# Fitting an antibody to a helix-turn-helix protein

The target is a helix-turn-helix domain-containing protein from Actinomycetes.

Target sequence: MSAPGNGSGPSWRLYRIPEAMQLLSLSRTVIYEQIRAGRLRSVRQGRARLIPADAIADYVALLITESGHDDGRPA

Starting antibody Fv, numbered sequentially along each chain: VH: QVQLQESGPGLVKPSQTLSLTCSFSGFSRLNFIFLRGWIRQPSGKGLEWLAYINRSSNTNYNPSLKSRLTISKDTSKNQVSLKITSVTAADTAVYFCARSVGPLFNYWGQGTLVTVSS VL: DIQMTQSTSSLSASVGDRVTITCRASQRITRNLAWYQQKPGKAVKLLIYYKNYPRSGVPSRFSGSGSGTDYTLTISSLQQEDFATYFCQQVQDTPVTFGQGTKLEIK

Here is the predicted structure of the unmutated complex.
């Protein structure tokens, strides 16, 4: 079931790792690799690792920029 | 520059299987992150997502069409293919391949028209 | 499934106009909405993602806003090259779904 309205400030929402996996369509292993590489920001809340909504957006922006950079276009 | 080129049959008869292929060039070091997928657009209508496949060959299908769809890839040719079985006139559309970041379709091909007609 | 409705199928406007295109979701979505531009004979372009983040290279006159079920794309000063069909897309739930499109035509 979708969980509409989870949090009243969408730009401040924190996602659990399975949620981030769904939003980004990435495996758990890749998510943690990207966190470790500093490309996907996360925070700790107790033992849980959470991904801020803004971190998801910034990460997607990074990937979109790199996709254009790595398109293989010769000068 | 990323280039996506759809290839398809143009005309398919009802009840046959429609096969489409997308060739990707301008390969990125981020290939492990990108999804490759298919979207279609009937004439004068909206867009309908069909399927996508990731680097590990995990697939995700539109549930309304899942029983008729197969997406696959050929990594040696950098190609992704889509098959739609048992086609009818309702499958007539422009078919786009796309490369995505998550569910966001960042790069699209130009599209290829497929007509289902006897 | 989440259905996306663009109630206006076409809009007429002049160069320089401020244009607003609307999109409504059948249930509440958060920031998981994107906007695309389609021109005849050209590849579809992603314009705005996660409600209000512009894709790199998108002119600043394009902006997105909204909350809950109601979302808008605004073009603050319409240019000749902006005449196109615009689609919204929800990416909150699978299957991802698109609105029917709003065609922006020259008045």

All structures and effects here are computed predictions, with nothing measured in a lab.

## The heavy loops and light CDR-L1

Problem: What does heavy Leu104Gln do in CDR-H3?

Solution: It is expected to reduce affinity. The leucine rests against target Val60, and the mutant cannot be placed reliably. A polar amide probably suits that greasy spot poorly.

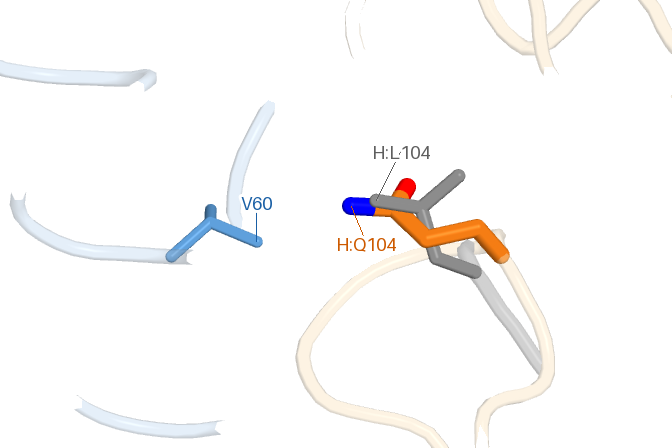
Heavy Leu104Gln near target Val60, overlaid on the baseline pose, with the old side chain gray, the new one orange and target residues blue. The close-ups each come from a single predicted structure, whose polar contacts are dashed; the text counts only contacts that most of the models share.

Problem: How do heavy Phe34Asn in CDR-H1 and light Arg31Met in CDR-L1 fare together?

Solution: Expected affinity falls. Heavy Phe34 lies against target Ser67, while light Arg31 has no stable partner. The mutant's pose is uncertain, so neither swap can be singled out.

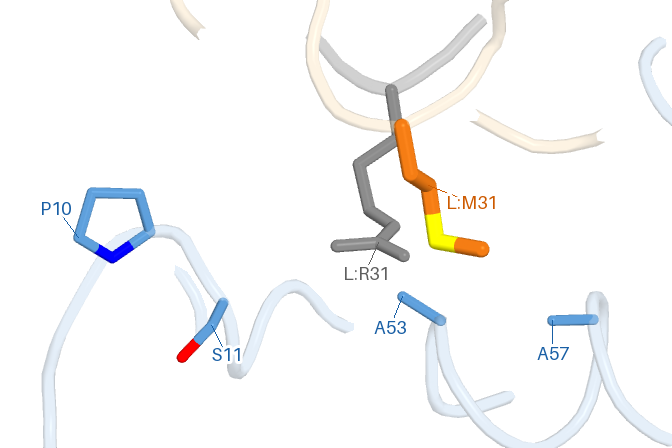
Light Arg31Met with target Pro10, Ser11, Ala53 and Ala57.

Problem: What about heavy Pro103His in CDR-H3 with light Asn32Phe in CDR-L1?

Solution: This pair is expected to enhance affinity and becomes the baseline. The proline only grazes target Leu23, whereas histidine hydrogen-bonds to the backbone of target Gln22. The asparagine brushes target Tyr15, whereas phenylalanine nestles against target Tyr15, Leu23 and Ile56, a hydrophobic patch suited to a ring. Either swap, or both, may help.

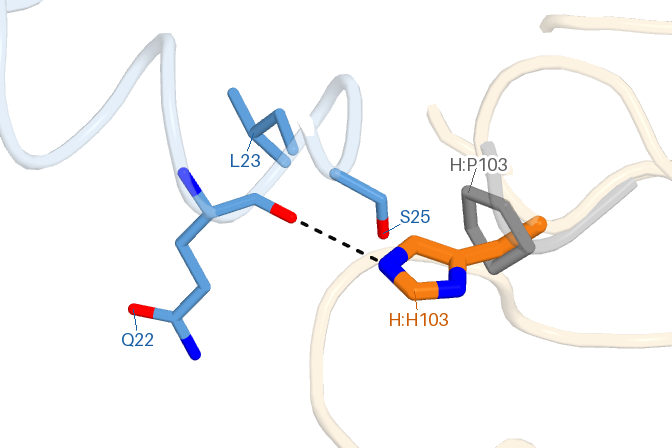
Heavy Pro103His with target Gln22, Leu23 and Ser25.

Problem: What follows from putting a charge into CDR-L1 with light Thr30Asp?

Solution: Predicted affinity rises, and the swap is kept. A hydrogen bond to target Tyr15 gives way to a salt bridge with target Arg13, so pairing opposite charges is the likely benefit.

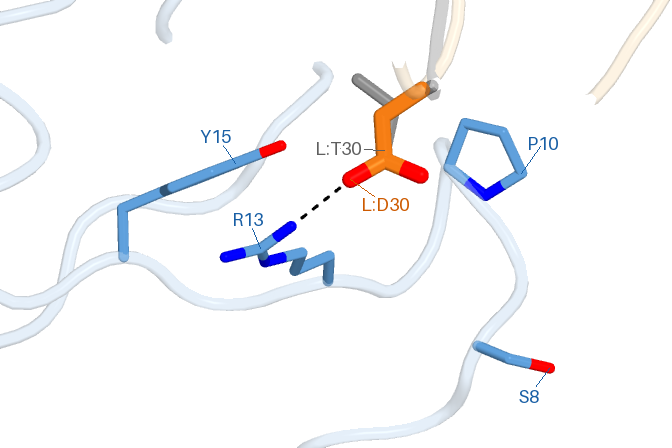
Light Thr30Asp with target Arg13 and Tyr15.

Problem: What if CDR-H1 trades rings for flexible side chains through heavy Phe32Met and Phe34Leu?

Solution: Affinity is expected to hold about steady, and the baseline stays. Methionine loses the packing on target Val30, leucine only skims target Ser67, and heavy Arg99 loses its hydrogen bond to that serine. These contacts appear dispensable.

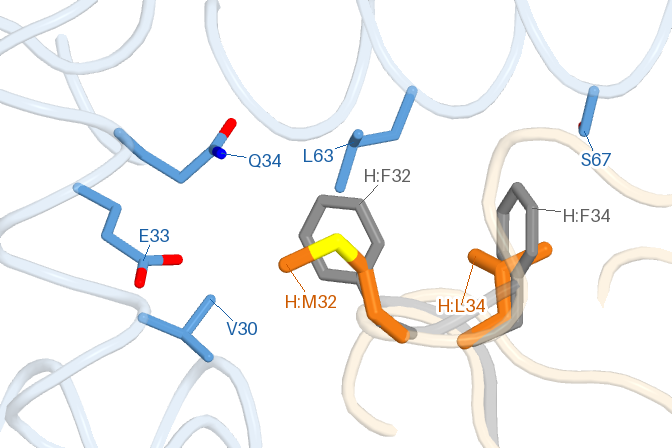
Heavy Phe32Met and Phe34Leu with target Val30, Gln34 and Ser67.

Problem: How does CDR-H3 respond to heavy Val101Ile and Gly102Asn?

Solution: The swaps are expected to reduce affinity sharply. In the baseline, the valine meets target Val60 and Leu63, and the glycine lightly touches target Leu23, Leu24 and Ser25. No dependable pose emerges for the mutant. The loop may need glycine's small size or flexibility, though that swap is not tested alone.

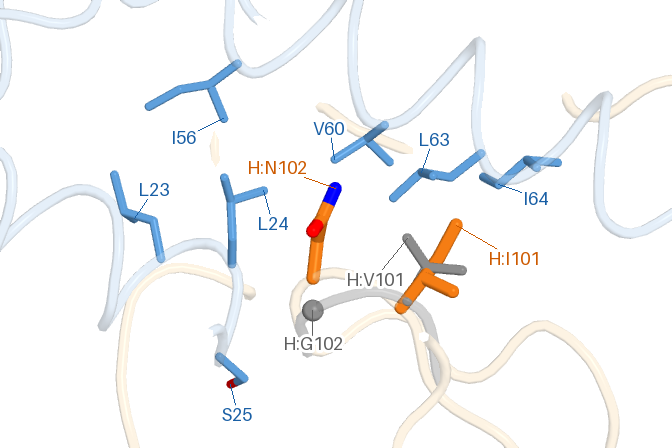
Heavy Val101Ile and Gly102Asn on the baseline pose, with target Leu23, Ser25, Val60 and Leu63.

## CDR-H1 and the target's acidic end

Problem: What comes of heavy Gly26Asn with heavy Arg29Tyr?

Solution: Little change in affinity is expected, and neither is kept. Asparagine gains a glancing contact with target Asp70 that glycine lacks. Tyrosine gives up arginine's salt bridge to that aspartate and just reaches target Arg39, suggesting the bridge is not essential.

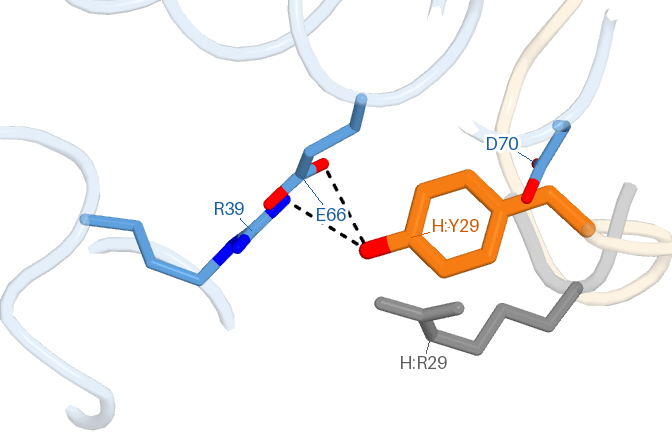
Heavy Arg29Tyr with target Arg39, Glu66 and Asp70.

Problem: Next door, what does heavy Leu30Gln do?

Solution: It leaves predicted affinity about level, so the baseline stands. Leucine leans on target Glu66, and glutamine finds no lasting partner. Packing against this charged residue seems to contribute little.

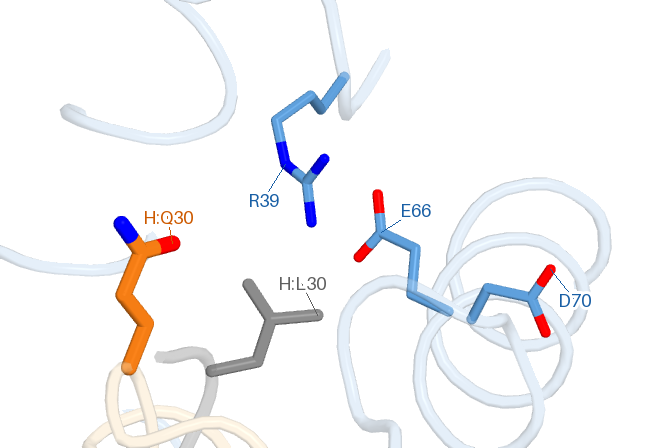
Heavy Leu30Gln with target Arg39, Glu66 and Asp70.

## Around the target's hydrophobic face

Problem: How does heavy His103Asp combine with Tyr49Leu in the light framework?

Solution: A large drop in affinity is expected. Aspartate loses histidine's hydrogen bonds to target Ser25 and the Gln22 backbone. The tyrosine spans target Val60, Ala61 and Ile64, but leucine retains only Ile64. The antibody shifts, and new contacts, including heavy Asn106 and light Arg55 on target Ile64, apparently fail to compensate.

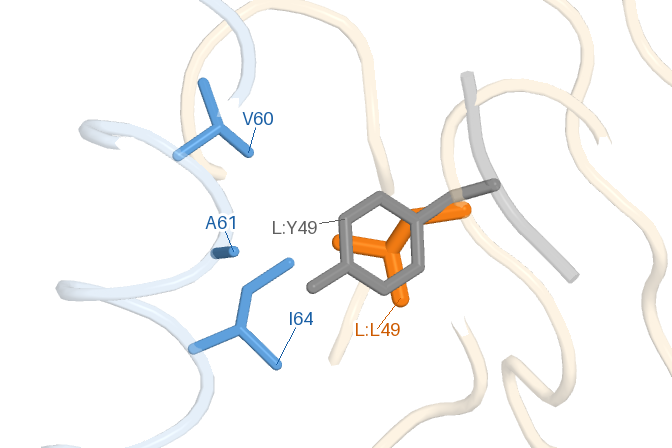
Light Tyr49Leu with target Val60, Ala61 and Ile64.

Problem: What happens when heavy Phe34Leu accompanies light Arg28Lys in CDR-L1?

Solution: Expected affinity hardly moves, and the baseline is unchanged. Heavy positions 34 and 99 again lose their hold on target Ser67, while heavy Leu30 settles against target Leu63 and Ser67. Neither side chain at light 28 engages the target consistently.

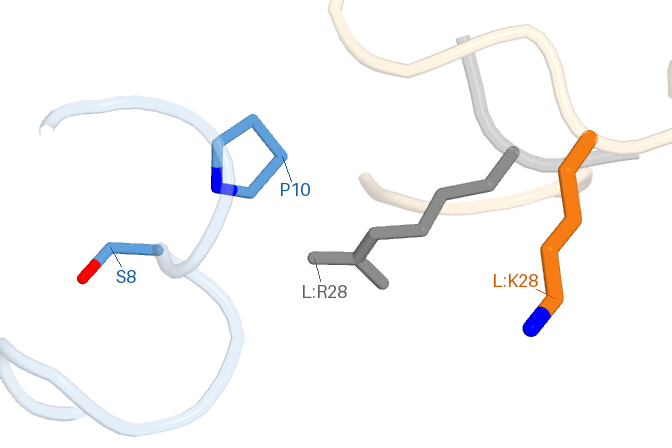
Light Arg28Lys with target Ser8 and Pro10.

Problem: What is the effect of heavy Ser28Ile in CDR-H1 plus heavy Leu104Asn?

Solution: They are expected to reduce affinity greatly. The serine packs against and hydrogen-bonds to target Asp70, the leucine now only brushes target Val60, and the mutant has no trustworthy pose. Losing the hydroxyl may matter, and an amide at heavy 104 echoes the glutamine mutant, but the effects cannot be separated.

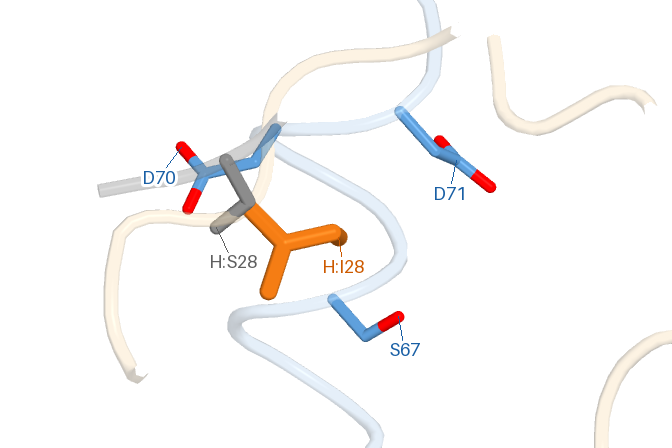
Heavy Ser28Ile on the baseline pose, with target Ser67, Asp70 and Asp71.

Problem: How does CDR-H1 take heavy Ile33His and Leu35Lys?

Solution: Predicted affinity falls steeply. The isoleucine sits against target Leu26 and Leu63, and the leucine grazes target Ser25. Neither replacement holds a contact, the pose moves, and light Asp30 loses its bridge to target Arg13. Polar or charged groups plausibly fit this greasy area badly.

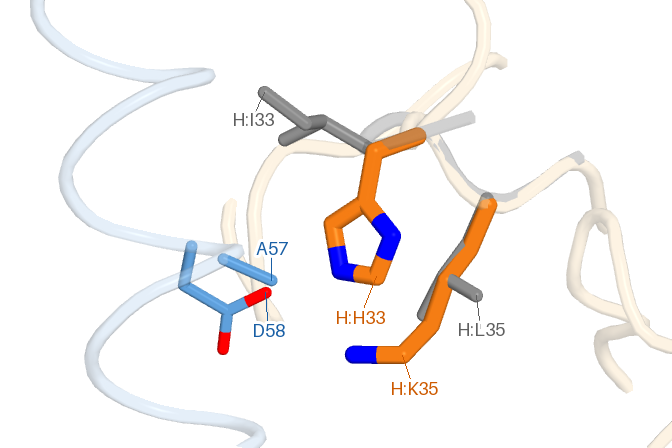
Heavy Ile33His and Leu35Lys with target Ala57 and Asp58, the baseline antibody overlaid on the mutant's pose.

Problem: What does heavy His103Thr do alone?

Solution: It is expected to reduce affinity. Threonine makes only slight contact with target Leu23 and Ser25, losing the hydrogen bonds to Gln22 and Ser25. Heavy Val101 and light Phe32 gain packing elsewhere, so the lost bonds are the likely cause. Threonine may be too short to make them.

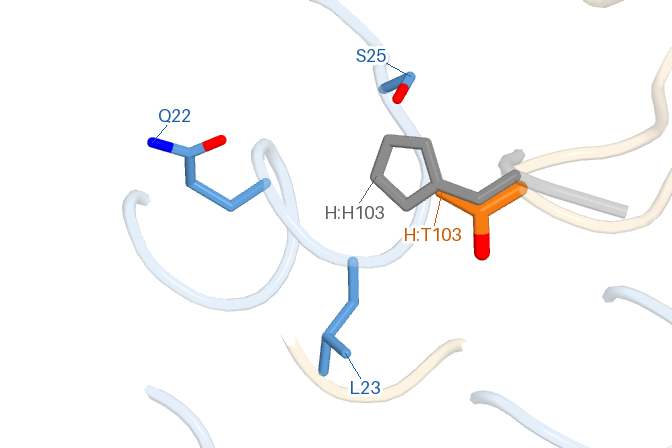
Heavy His103Thr with target Gln22, Leu23 and Ser25.

Problem: What if heavy Val101Ile is paired with light Gln92Phe in CDR-L3?

Solution: Enhanced affinity is expected, and both join the baseline. Heavy 101 trades target Val60 for Ile64 while keeping Leu63. The phenylalanine presses on target Leu23, which glutamine scarcely reaches. Other contacts appear, including a backbone hydrogen bond from heavy Arg29 to target Asp70. Credit cannot be divided, but isoleucine's acceptance here points toward heavy Gly102Asn as the earlier difficulty.

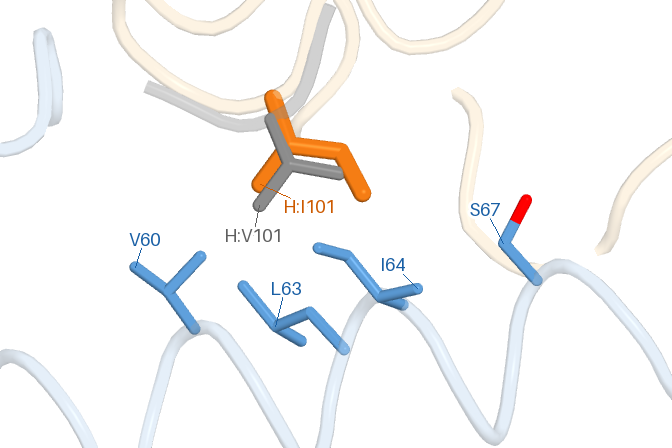
Heavy Val101Ile with target Val60, Leu63 and Ile64.

## CDR-H1 with the light loops

Problem: Where do heavy Leu30Phe and light Phe32Tyr lead?

Solution: Expected affinity is much the same, and neither carries forward. Heavy 30 lets go of target Glu66 and Ser67, and heavy Arg29 releases target Asp70. The tyrosine keeps the packing on target Tyr15 and Leu23 and adds a hydrogen bond to Tyr15, but loses Ile56. Gains elsewhere, such as heavy Ile101 on target Val60, may offset the losses.

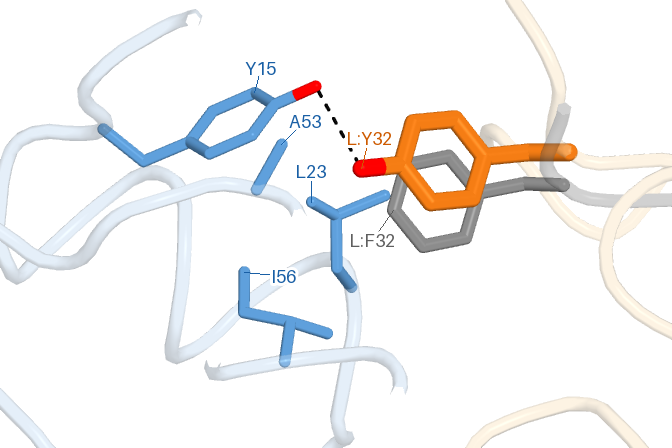
Light Phe32Tyr with target Tyr15, Leu23, Ala53 and Ile56.

Problem: And if light Phe32Tyr comes with heavy Arg29Leu instead?

Solution: No real shift in affinity is predicted, so the baseline remains. The tyrosine behaves as before, while leucine forfeits all of arginine's contacts with target Asp70. That salt bridge again looks optional.

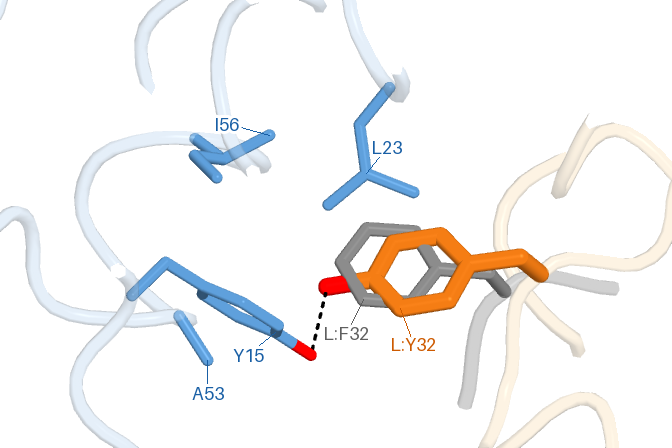
Light Phe32Tyr among target Tyr15, Leu23, Ala53 and Ile56.

Problem: What results from heavy Ile33Tyr with light Lys51Thr in CDR-L2?

Solution: The pair is expected to enhance affinity and is kept. Tyrosine stays on target Leu63 but loses Leu26, and light 51 has no steady partner before or after. Heavy Arg29 and Leu30 also shed contacts. The contacts do not explain this gain.

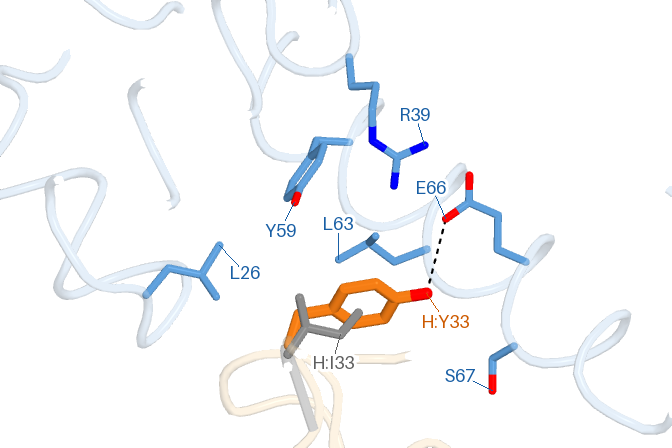
Heavy Ile33Tyr with target Leu26, Tyr59 and Leu63.

## The whole interface

This last mutant is the best design, with predicted affinity far above the start. It carries heavy Ile33Tyr, Val101Ile and Pro103His, and light Thr30Asp, Asn32Phe, Lys51Thr and Gln92Phe.

Final sequence: VH: QVQLQESGPGLVKPSQTLSLTCSFSGFSRLNFYFLRGWIRQPSGKGLEWLAYINRSSNTNYNPSLKSRLTISKDTSKNQVSLKITSVTAADTAVYFCARSIGHLFNYWGQGTLVTVSS VL: DIQMTQSTSSLSASVGDRVTITCRASQRIDRFLAWYQQKPGKAVKLLIYYTNYPRSGVPSRFSGSGSGTDYTLTISSLQQEDFATYFCQQVFDTPVTFGQGTKLEIK

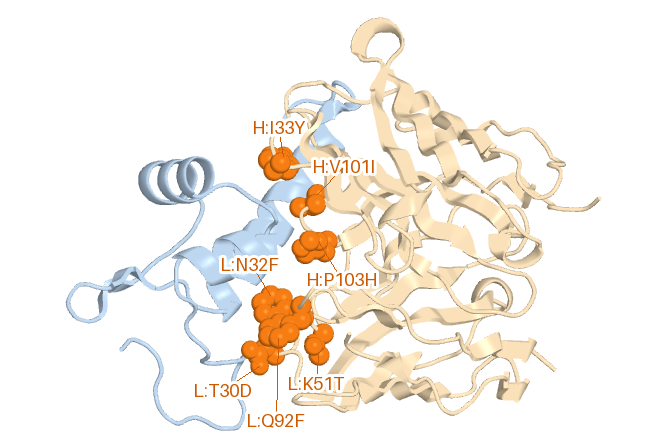
The final complex, with the target pale blue, the antibody pale orange and changed side chains as orange spheres.

The predictions favor nonpolar and aromatic cover for the target's hydrophobic surfaces. Heavy Tyr33, heavy Ile101 and light Tyr49 cover the helix bearing target Val60, Leu63 and Ile64, with light Tyr50 and Tyr53 farther along at target Ala57. Light Phe32 and Phe92 gather around target Leu23. The favored polar partners are aspartate at light 30, facing target Arg13, and histidine at heavy 103, reaching the backbone of target Gln22.

The predictions disfavor amides at heavy 104 and short polar side chains at heavy 103. Less certainly, because the swaps come in pairs, they argue against replacing heavy Gly102 or light Tyr49, or putting histidine and lysine at heavy 33 and 35. Heavy 29 and 30, by the target's acidic end, appear to accept varied side chains.